The target is an XRE family transcriptional regulator from an unclassified Mesorhizobium, possibly just one domain of it.

Target sequence (residues cited without a prefix): MIDEFDLSQQRRAMFALQHERRRIAMPISDMELKSGVAMNSFYAWHGGLREPTLGCLVAVAQTLGFDIIMRRRKA

Starting antibody Fv (H: for heavy, L: for light, each numbered sequentially): VH: QVQLVQSGAEVKKPGSSVKVSCKASGGIFRDLIISWVRQAPGQGLEWMGSISVLYGKANYAQKFQGRVTITADESTSTAYMELSSLRSEDTAVYYCAREGYYGFEHWGQGTLVTVSS VL: DIQMTQSPSSVSASVGDRVTITCRASQGIFDFLNWYQQKPGKAPKLLIYAANNLQSGVPSRFSGSGSGTDFTLTISSLQPEDFATYYCQQDLNWYTFGQGTKVEIK

Predicted structure:
């Protein structure tokens, strides 16, 4: 199981969040309620048609058990 | 290295049930989502249902709701699909597949189930 | 209940030909569209995911395009090993496969 995803690979990261929702059997209605983000917005992030605001991305990620962190790059 | 190995071919009479097994190896079973897909001779692929092993929660295609039961046994790393009230049109190859981040990346070899009188 | 309709049902083609297969969804599915290849007696093999992303190990002659409702799989120069049946699959709301497109030797 992959525990970390590079957000610079946005589409890959969004699909990982969708997979996690299915893996923990979270209904779409529960995801919307807990995150405050409409599922059509989340789906649009997958195709690159829309980019998430930071607040919405954090809300979805935390609902699914992920944190978003900024890490210093190594030279 | 992830492998899915299915039980052998079966011949069944109309009205009976069949239970096909899918043993997973090469990964952590409780982290898997296992799907079942069937294919009648000369026909296309048809999704039947999926199970989240961690929570034991199955979801079924509407067409099969009420006739199909999908389960998982963590102690043997094996998923099962049981189809009841069999008809001749249920003759098909039944596949299990592991759901990846994108589509079905790993498939079992298939199990032929023949329903004949 | 997202229906997936492929066309054509079959294609008769020669080695080296460019082959195009289309898949239409009954409603918008963004880019939640996968393509599979299946040879007789074998399980399907994932070729393209998220409409246009090539699965690891798949030759570059395969490509996918489209979003929303209309999607295309293209084989730029058909090879002998590409004679098979191809399926699209939506994975937005559970799963639905297209009916398949058989690519045959002309």
């Amino acid at each position: 199981m992959i525990d970390e995803f590079d957000l610079s690979q946005q589409r890959r990261a969004m699909f990982a969040l969708q997979h996690e929702r299915r893996r923990i059997a979270m209904p779409i209605s529960d995801m919307e309620l807990k995150s405050g983000v409409a599922m059509n917005s989340f789906y649009a992030w997958h195709g690159g048609l829309r980019e998430p605001t930071l607040g919405c991305l954090v809300a979805v990620a935390q609902t699914l058990g992920f944190d978003i962190i900024m890490r210093r790059r190594k030279a | 290295q992830v492998q899915l190995v299915q039980s052998g071919a079966e011949v069944k009479k109309p009205g009976s049930s069949v239970k096909v097994s899918c043993k997973a190896s090469g990964g952590i079973f409780r982290d898997l989502i296992i799907s079942w897909v069937r294919q009648a001779p000369g026909q296309g692929l048809e999704w039947m249902g999926s199970i989240s092993v961690l929570y034991g929660k199955a979801n079924y295609a509407q067409k099969f709701q009420g006739r199909v039961t999908i389960t998982a046994d963590e102690s043997t790393s094996t998923a099962y699909m049981e189809l009841s009230s069999l008809r001749s049109e249920d003759t098909a190859v039944y596949y299990c597949a592991r759901e990846g981040y994108y589509g079905f990346e790993h498939w079992g070899q298939g199990t032929l189930v023949t329903v004949s009188s | 209940d997202i229906q997936m309709t492929q066309s054509p049902s079959s294609v008769s083609a020669s080695v080296g030909d460019r082959v195009t297969i289309t898949c239409r969804a009954s409603q918008g599915i963004f880019d939640f569209l996968n393509w599979y290849q299946q040879k007789p007696g074998k399980a399907p093999k994932l070729l393209i995911y998220a409409a246009n992303n090539l699965q690891s190990g798949v030759p570059s002659r395969f490509s996918g395009s489209g979003s929303g409702t209309d999607f295309t799989l293209t084989i730029s120069s058909l090879q002998p090993e590409d004679f098979a049946t191809y399926y699209c699959q939506q994975d937005l709301n559970w799963y639905t496969f297209g009916q398949g497109t058989k690519v045959e030797i002309k």

Every structure and every change in binding described here is predicted, not measured.

Is predicted binding impaired by L:F30→Y? Yes, it falls below that of the starting design, which serves as the reference until a variant beats it. In CDR-L1, phenylalanine and tyrosine both rest against the target's Y43 and A44, and the variant adds a contact between L:Y95 and R22. These contacts do not explain the decline.

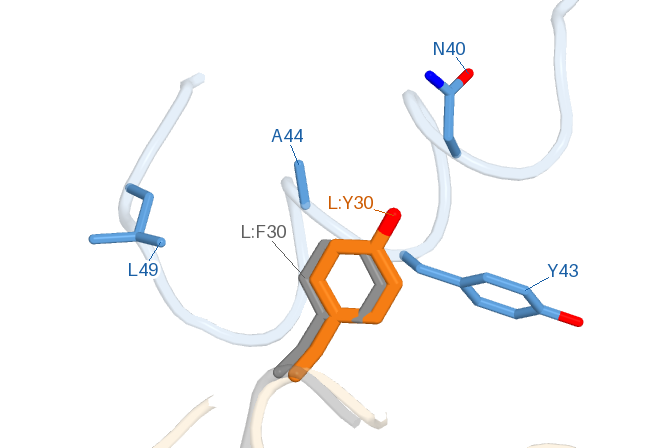
L:F30→Y near N40, Y43, A44 and L49, with the old side chain in gray, the new one in orange and target residues in blue. The close-ups each come from a single predicted structure, whose polar contacts are dashed; the discussion ignores those that don't recur across predictions.

Which word fits the L:Y95→P variant's predicted binding, stronger or weaker? Weaker, by a wide margin. This CDR-L3 tyrosine only grazes R22, yet with proline the complex cannot be modelled reliably. Proline restricts the backbone and removes a large ring, so the swap may disturb the loop's shape or its packing against the heavy chain.

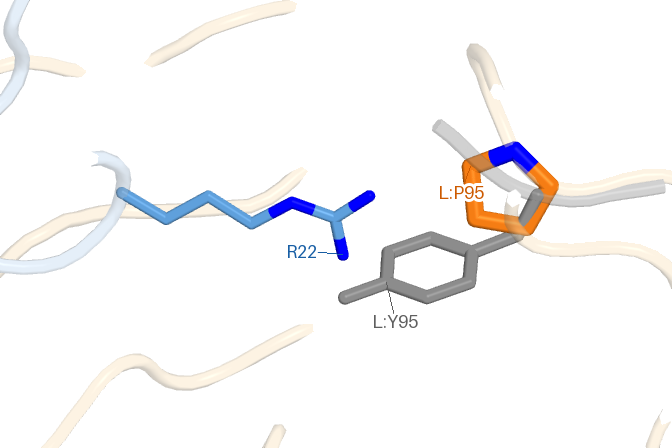
L:Y95→P near R22, with the variant laid onto the earlier design's pose.

Is the binder with H:L54→G expected to be weaker or stronger? Much weaker. The leucine, in CDR-H2, makes only glancing contact with R23, but the glycine variant finds no convincing place on the target. Added flexibility might unsettle the loop, in which H:S52 and H:Y55 engage R23 and I24.

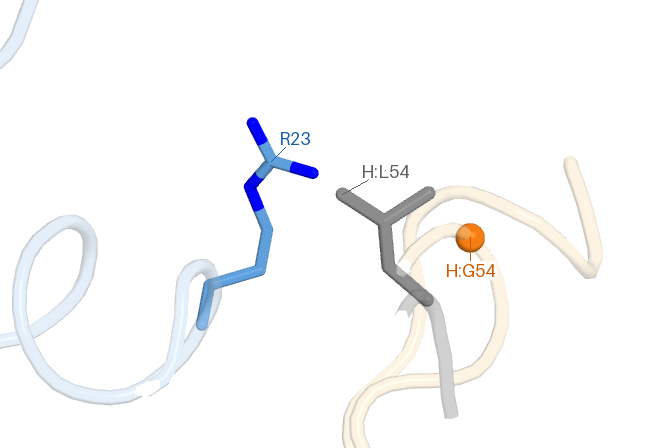
H:L54→G beside the target's R23.

Does L:F32→W make a worse binder than the reference? Yes, it is predicted to bind worse. This CDR-L1 phenylalanine lies against F15, Y43 and H46. Tryptophan keeps F15 and H46, reaches Q18 and hydrogen-bonds to H46, but loses Y43. Nearby, L:F30 picks up L49 and L:D31 also bonds to H46. The additions apparently fail to make up for the smaller ring's fit against Y43.

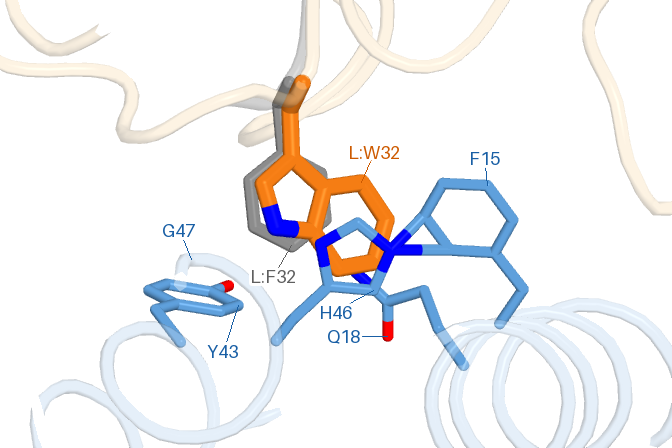
L:F32→W among F15, Q18, Y43, H46 and G47.

Where does the H:S52→E variant land relative to the reference? Far below it in predicted binding. The CDR-H2 serine hydrogen-bonds to the backbone of R23, and with glutamate no trustworthy pose emerges. An acid might seem suited to the arginines here, but it is probably too long for a spot so near the target's main chain, and it cannot donate a hydrogen bond as serine can.

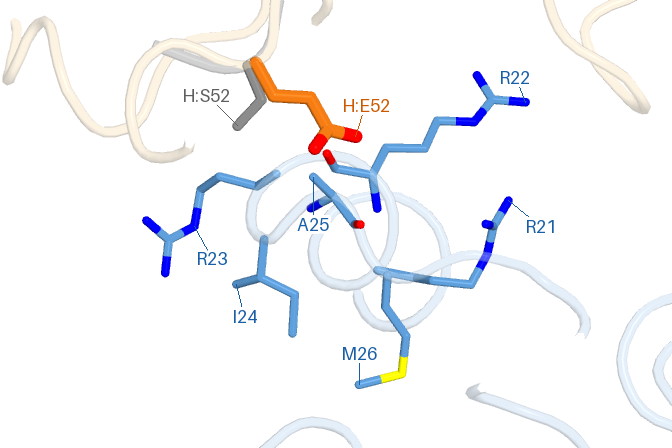
H:S52→E beside the target stretch from R21 to M26, with the variant laid onto the earlier design's pose.

How would you characterise the computed outcome of H:Y101→R + L:F32→M? Severely impaired binding, with no dependable model of the complex. In the reference, H:Y101 of CDR-H3 covers F5, A16 and H19, while L:F32 meets F15, Y43 and H46. One swap puts a charge on a largely nonpolar patch and the other trades a rigid ring for a flexible chain. Either could be responsible.

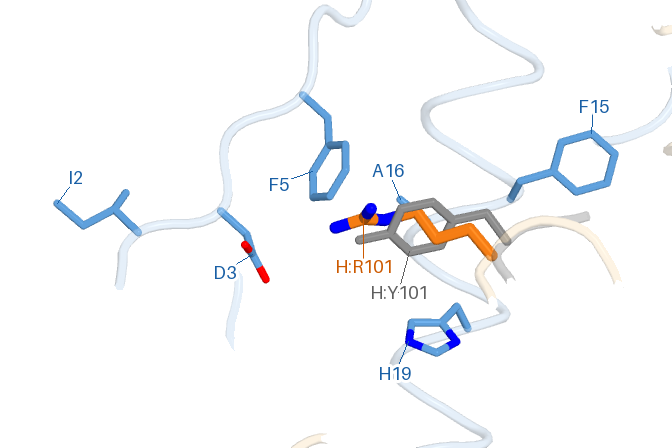
H:Y101→R among I2, D3, F5, F15, A16 and H19.

Is binding expected to suffer from L:F30→I + L:F32→W? Yes, badly. The original CDR-L1 rings flank Y43 and between them also touch A44, F15 and H46, whereas the variant's placement is uncertain. Tryptophan alone was already unfavorable. Losing the neighboring ring may compound that, though the isoleucine is not tested separately.

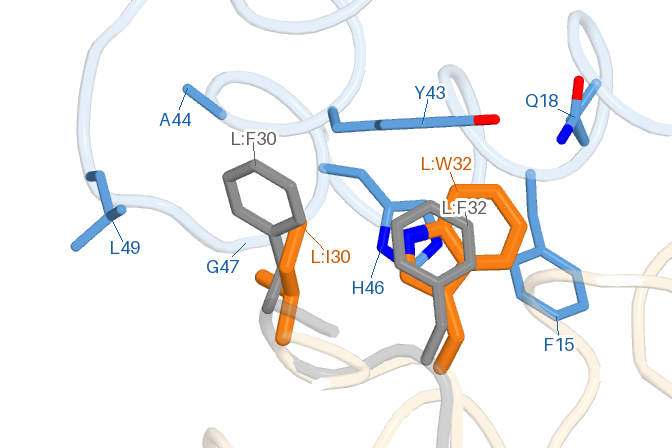
L:F30→I + L:F32→W near F15, Y43, A44 and H46.

Stronger or weaker: which describes predicted binding with H:D31→W + L:L92→S? Far weaker, and no clear binding arrangement is found. H:D31, in CDR-H1, forms a salt bridge with R23 and touches M1, while L:L92, in CDR-L3, leans on Y43. The swaps remove a complementary charge at one site and a nonpolar side chain at another, and their effects cannot be separated here.

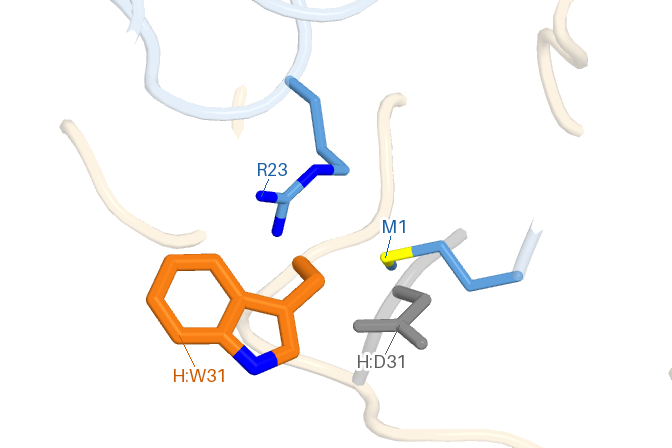
H:D31→W near M1 and R23.

Does the binder with L:L92→A come out weaker or stronger? Far weaker in the prediction. Trimming the leucine that meets Y43 is enough to leave the complex without a credible pose. Alanine is nonpolar too, so the position seems to need bulk to reach the target's ring. That could also have contributed to the previous variant's drop.

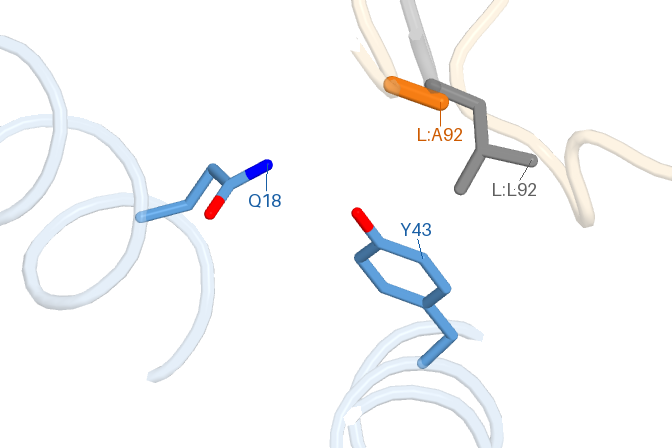
L:L92→A near Q18 and Y43.

Is the design a worse binder than the reference after L:N52→D + L:N53→D? No, it is predicted to bind better, and it becomes the reference. In CDR-L2, L:N52 only brushed R11 and L:N53 had no lasting contact. Each aspartate now forms a salt bridge with R11, and L:A50 comes against that arginine too. The swaps add complementary charge with almost no change in size, which likely explains the gain, although neither can be credited alone.

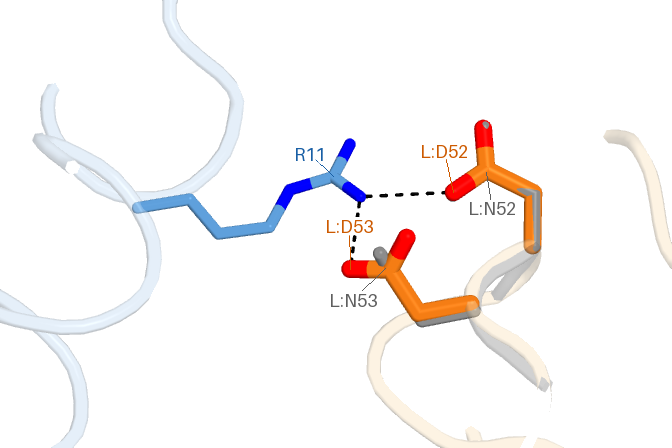
L:N52→D + L:N53→D beside R11.

Where does the prediction place L:L92→I relative to the reference? On par, so leucine stays. Isoleucine sits against Y43 just as leucine does. Taken with the alanine variant, this suggests that nonpolar bulk matters here more than exactly where the side chain branches.

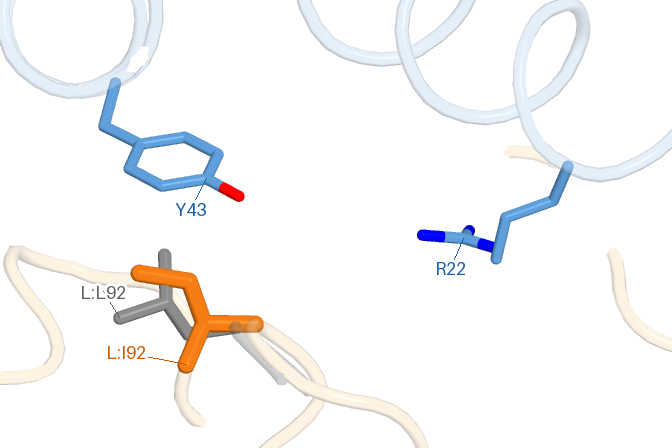
L:L92→I near R22 and Y43.

What is the modelled binding outcome of L:F32→N? Impaired binding. Asparagine keeps Y43 and hydrogen-bonds to Q18, but gives up F15 and H46. Around it, L:D31 bonds to H46 and L:Y49 meets F15, while H:I33 loses H19, L:F30 loses A44 and L:A50 loses R11. As with tryptophan, new hydrogen bonds do not seem to replace a ring that fits F15, Y43 and H46 together.

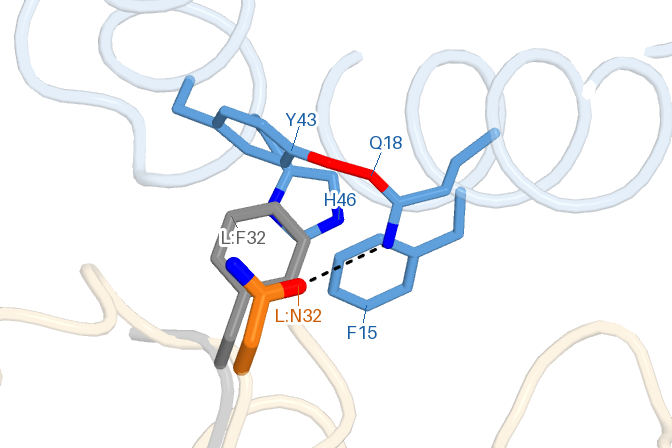
L:F32→N among F15, Q18, Y43 and H46.

Does H:Y101→I impair predicted binding? Not at all; binding is enhanced, and this variant is the new reference. The tyrosine at this stage touches I2, F5, A16 and H19. Isoleucine lets go of I2, keeps the others and adds F15. A compact nonpolar side chain may nestle against this helix better than a long ring tipped with a hydroxyl.

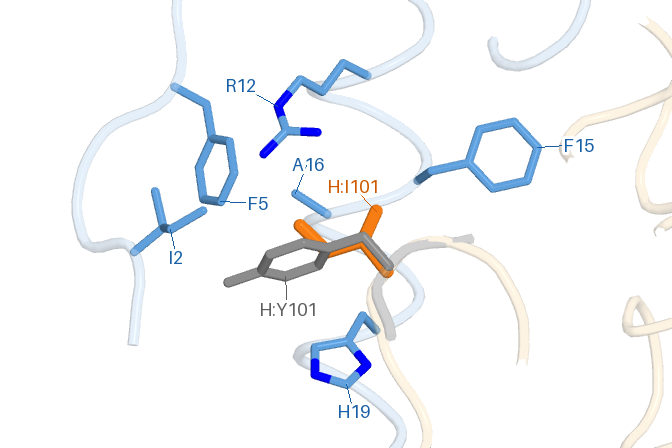
H:Y101→I among I2, F5, R12, F15, A16 and H19.

Which word suits the predicted binding of L:F30→Y on this reference, stronger or weaker? Neither; it is about equal, and phenylalanine is kept. Both rings contact Y43, A44 and L49. The same swap was unfavorable in the starting design, so its cost may depend on the surrounding sequence, but the hydroxyl brings no benefit in either setting.

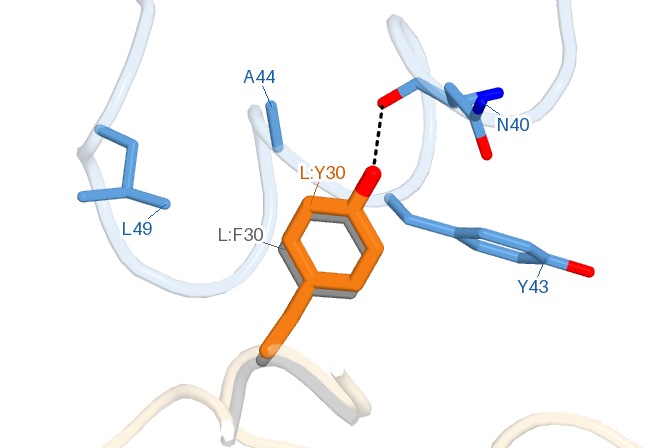
L:F30→Y near N40, Y43, A44 and L49.

Is the binder with H:K57→W + H:E99→W computed to be weaker or stronger? Much weaker, with no pose that can be trusted. H:K57, in CDR-H2, rests on A25. H:E99, in CDR-H3, lies at the edge of contact with H19 and R22, having formed a salt bridge with R22 in the starting design. The bulky rings may crowd the interface, or the lost charges may matter; neither swap is tested alone.

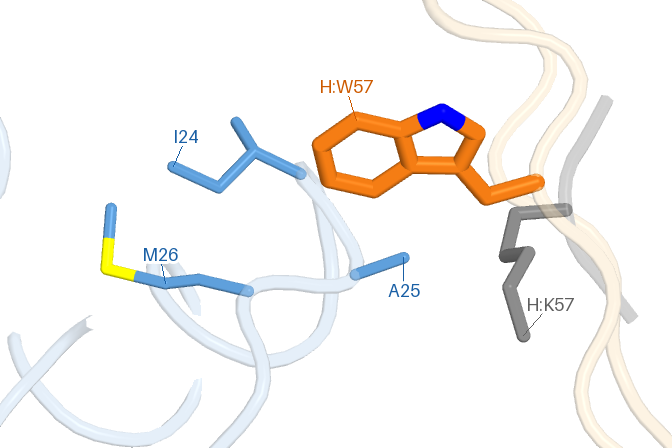
H:K57→W near I24, A25 and M26.

Does H:Y102→H leave a worse binder than the reference? No, it is predicted to bind about the same, and the swap is not kept. This CDR-H3 tyrosine lies against R12 and F15, while histidine retains only F15. A smaller ring appears sufficient, which suggests that the R12 contact contributes little.

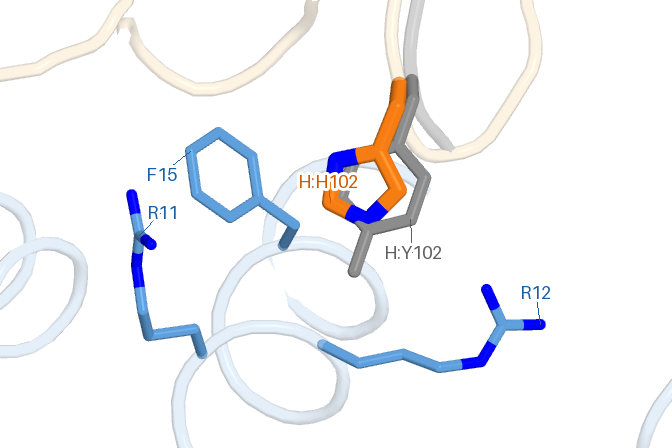
H:Y102→H near R11, R12 and F15.

Where does H:S52→E land against the present reference? Far below it in the prediction. Once again, replacing the serine that bonds to the R23 backbone leaves the binder without a reliable position. The gains made elsewhere do not rescue the swap, which supports the idea of a local need for a small hydrogen-bonding residue.

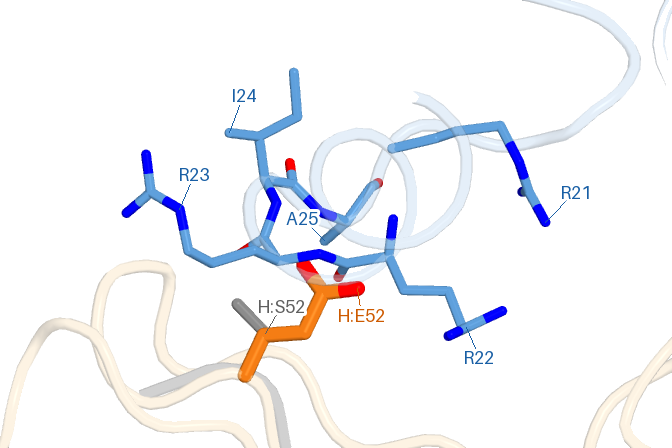
H:S52→E beside the target stretch from R21 to A25, with the variant laid onto the earlier design's pose.

How is the predicted outcome of L:D31→N best described? Improved binding, and the variant becomes the reference. This CDR-L1 aspartate had been forming a salt bridge with R11. Asparagine instead lies against F15 and hydrogen-bonds to the backbone of H46, while L:D53 adds packing against R11. With the CDR-L2 aspartates already serving that arginine, another acid may be redundant, and a neutral amide probably sits more comfortably beside an aromatic ring.

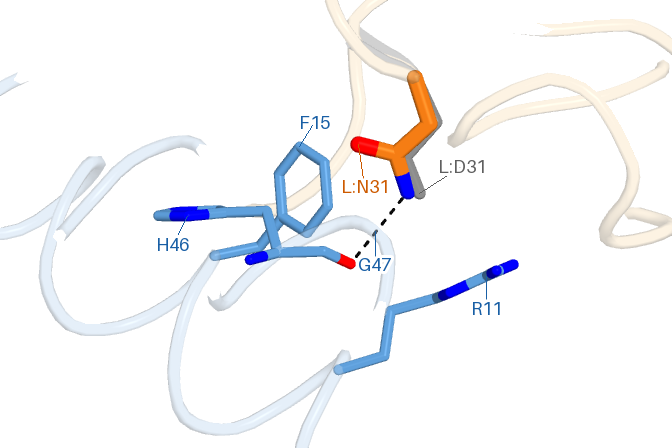
L:D31→N near R11, F15, H46 and G47.

Which design is best overall? The one carrying L:N52→D + L:N53→D + H:Y101→I + L:D31→N, which is predicted to bind far better than the starting design and has a confidently modelled interface.

Final sequence: VH: QVQLVQSGAEVKKPGSSVKVSCKASGGIFRDLIISWVRQAPGQGLEWMGSISVLYGKANYAQKFQGRVTITADESTSTAYMELSSLRSEDTAVYYCAREGIYGFEHWGQGTLVTVSS VL: DIQMTQSPSSVSASVGDRVTITCRASQGIFNFLNWYQQKPGKAPKLLIYAADDLQSGVPSRFSGSGSGTDFTLTISSLQPEDFATYYCQQDLNWYTFGQGTKVEIK

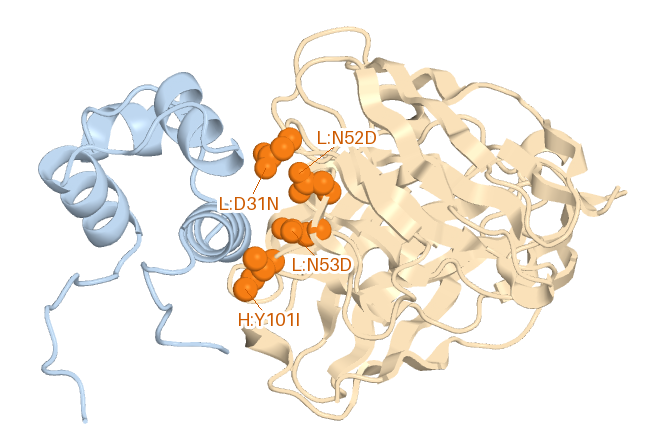
The whole final complex, with the target in pale blue, the binder in pale orange and side chains that differ from the start as orange spheres.

What does this target want from a binder? The predictions favor close nonpolar packing around F15 and Y43. That means phenylalanine at L:32, a ring at L:30 that needs no hydroxyl, leucine or isoleucine at L:92, and isoleucine over tyrosine at H:101. At H:102, tyrosine and histidine serve about equally against F15.

They also favor charge placed selectively. Aspartates at L:52 and L:53 pair with R11, while L:31 does better as a neutral asparagine bonded to the target's backbone. On the heavy chain, H:S52 is best left to bond to the R23 backbone. The final model also retains the H:D31 salt bridge to R23, H:I33 against H19, R22 and R23, H:Y55 on I24, H:K57 on A25 and a backbone hydrogen bond from H:G100 to H19, though none of these is tested on its own.

The predictions argue against glutamate at H:52, alanine at L:92, and trading the fit of L:F32 for extra hydrogen bonds. They also disfavor glycine at H:54 and proline at L:95, where residues that hardly touch the target may be holding the binding loops in shape.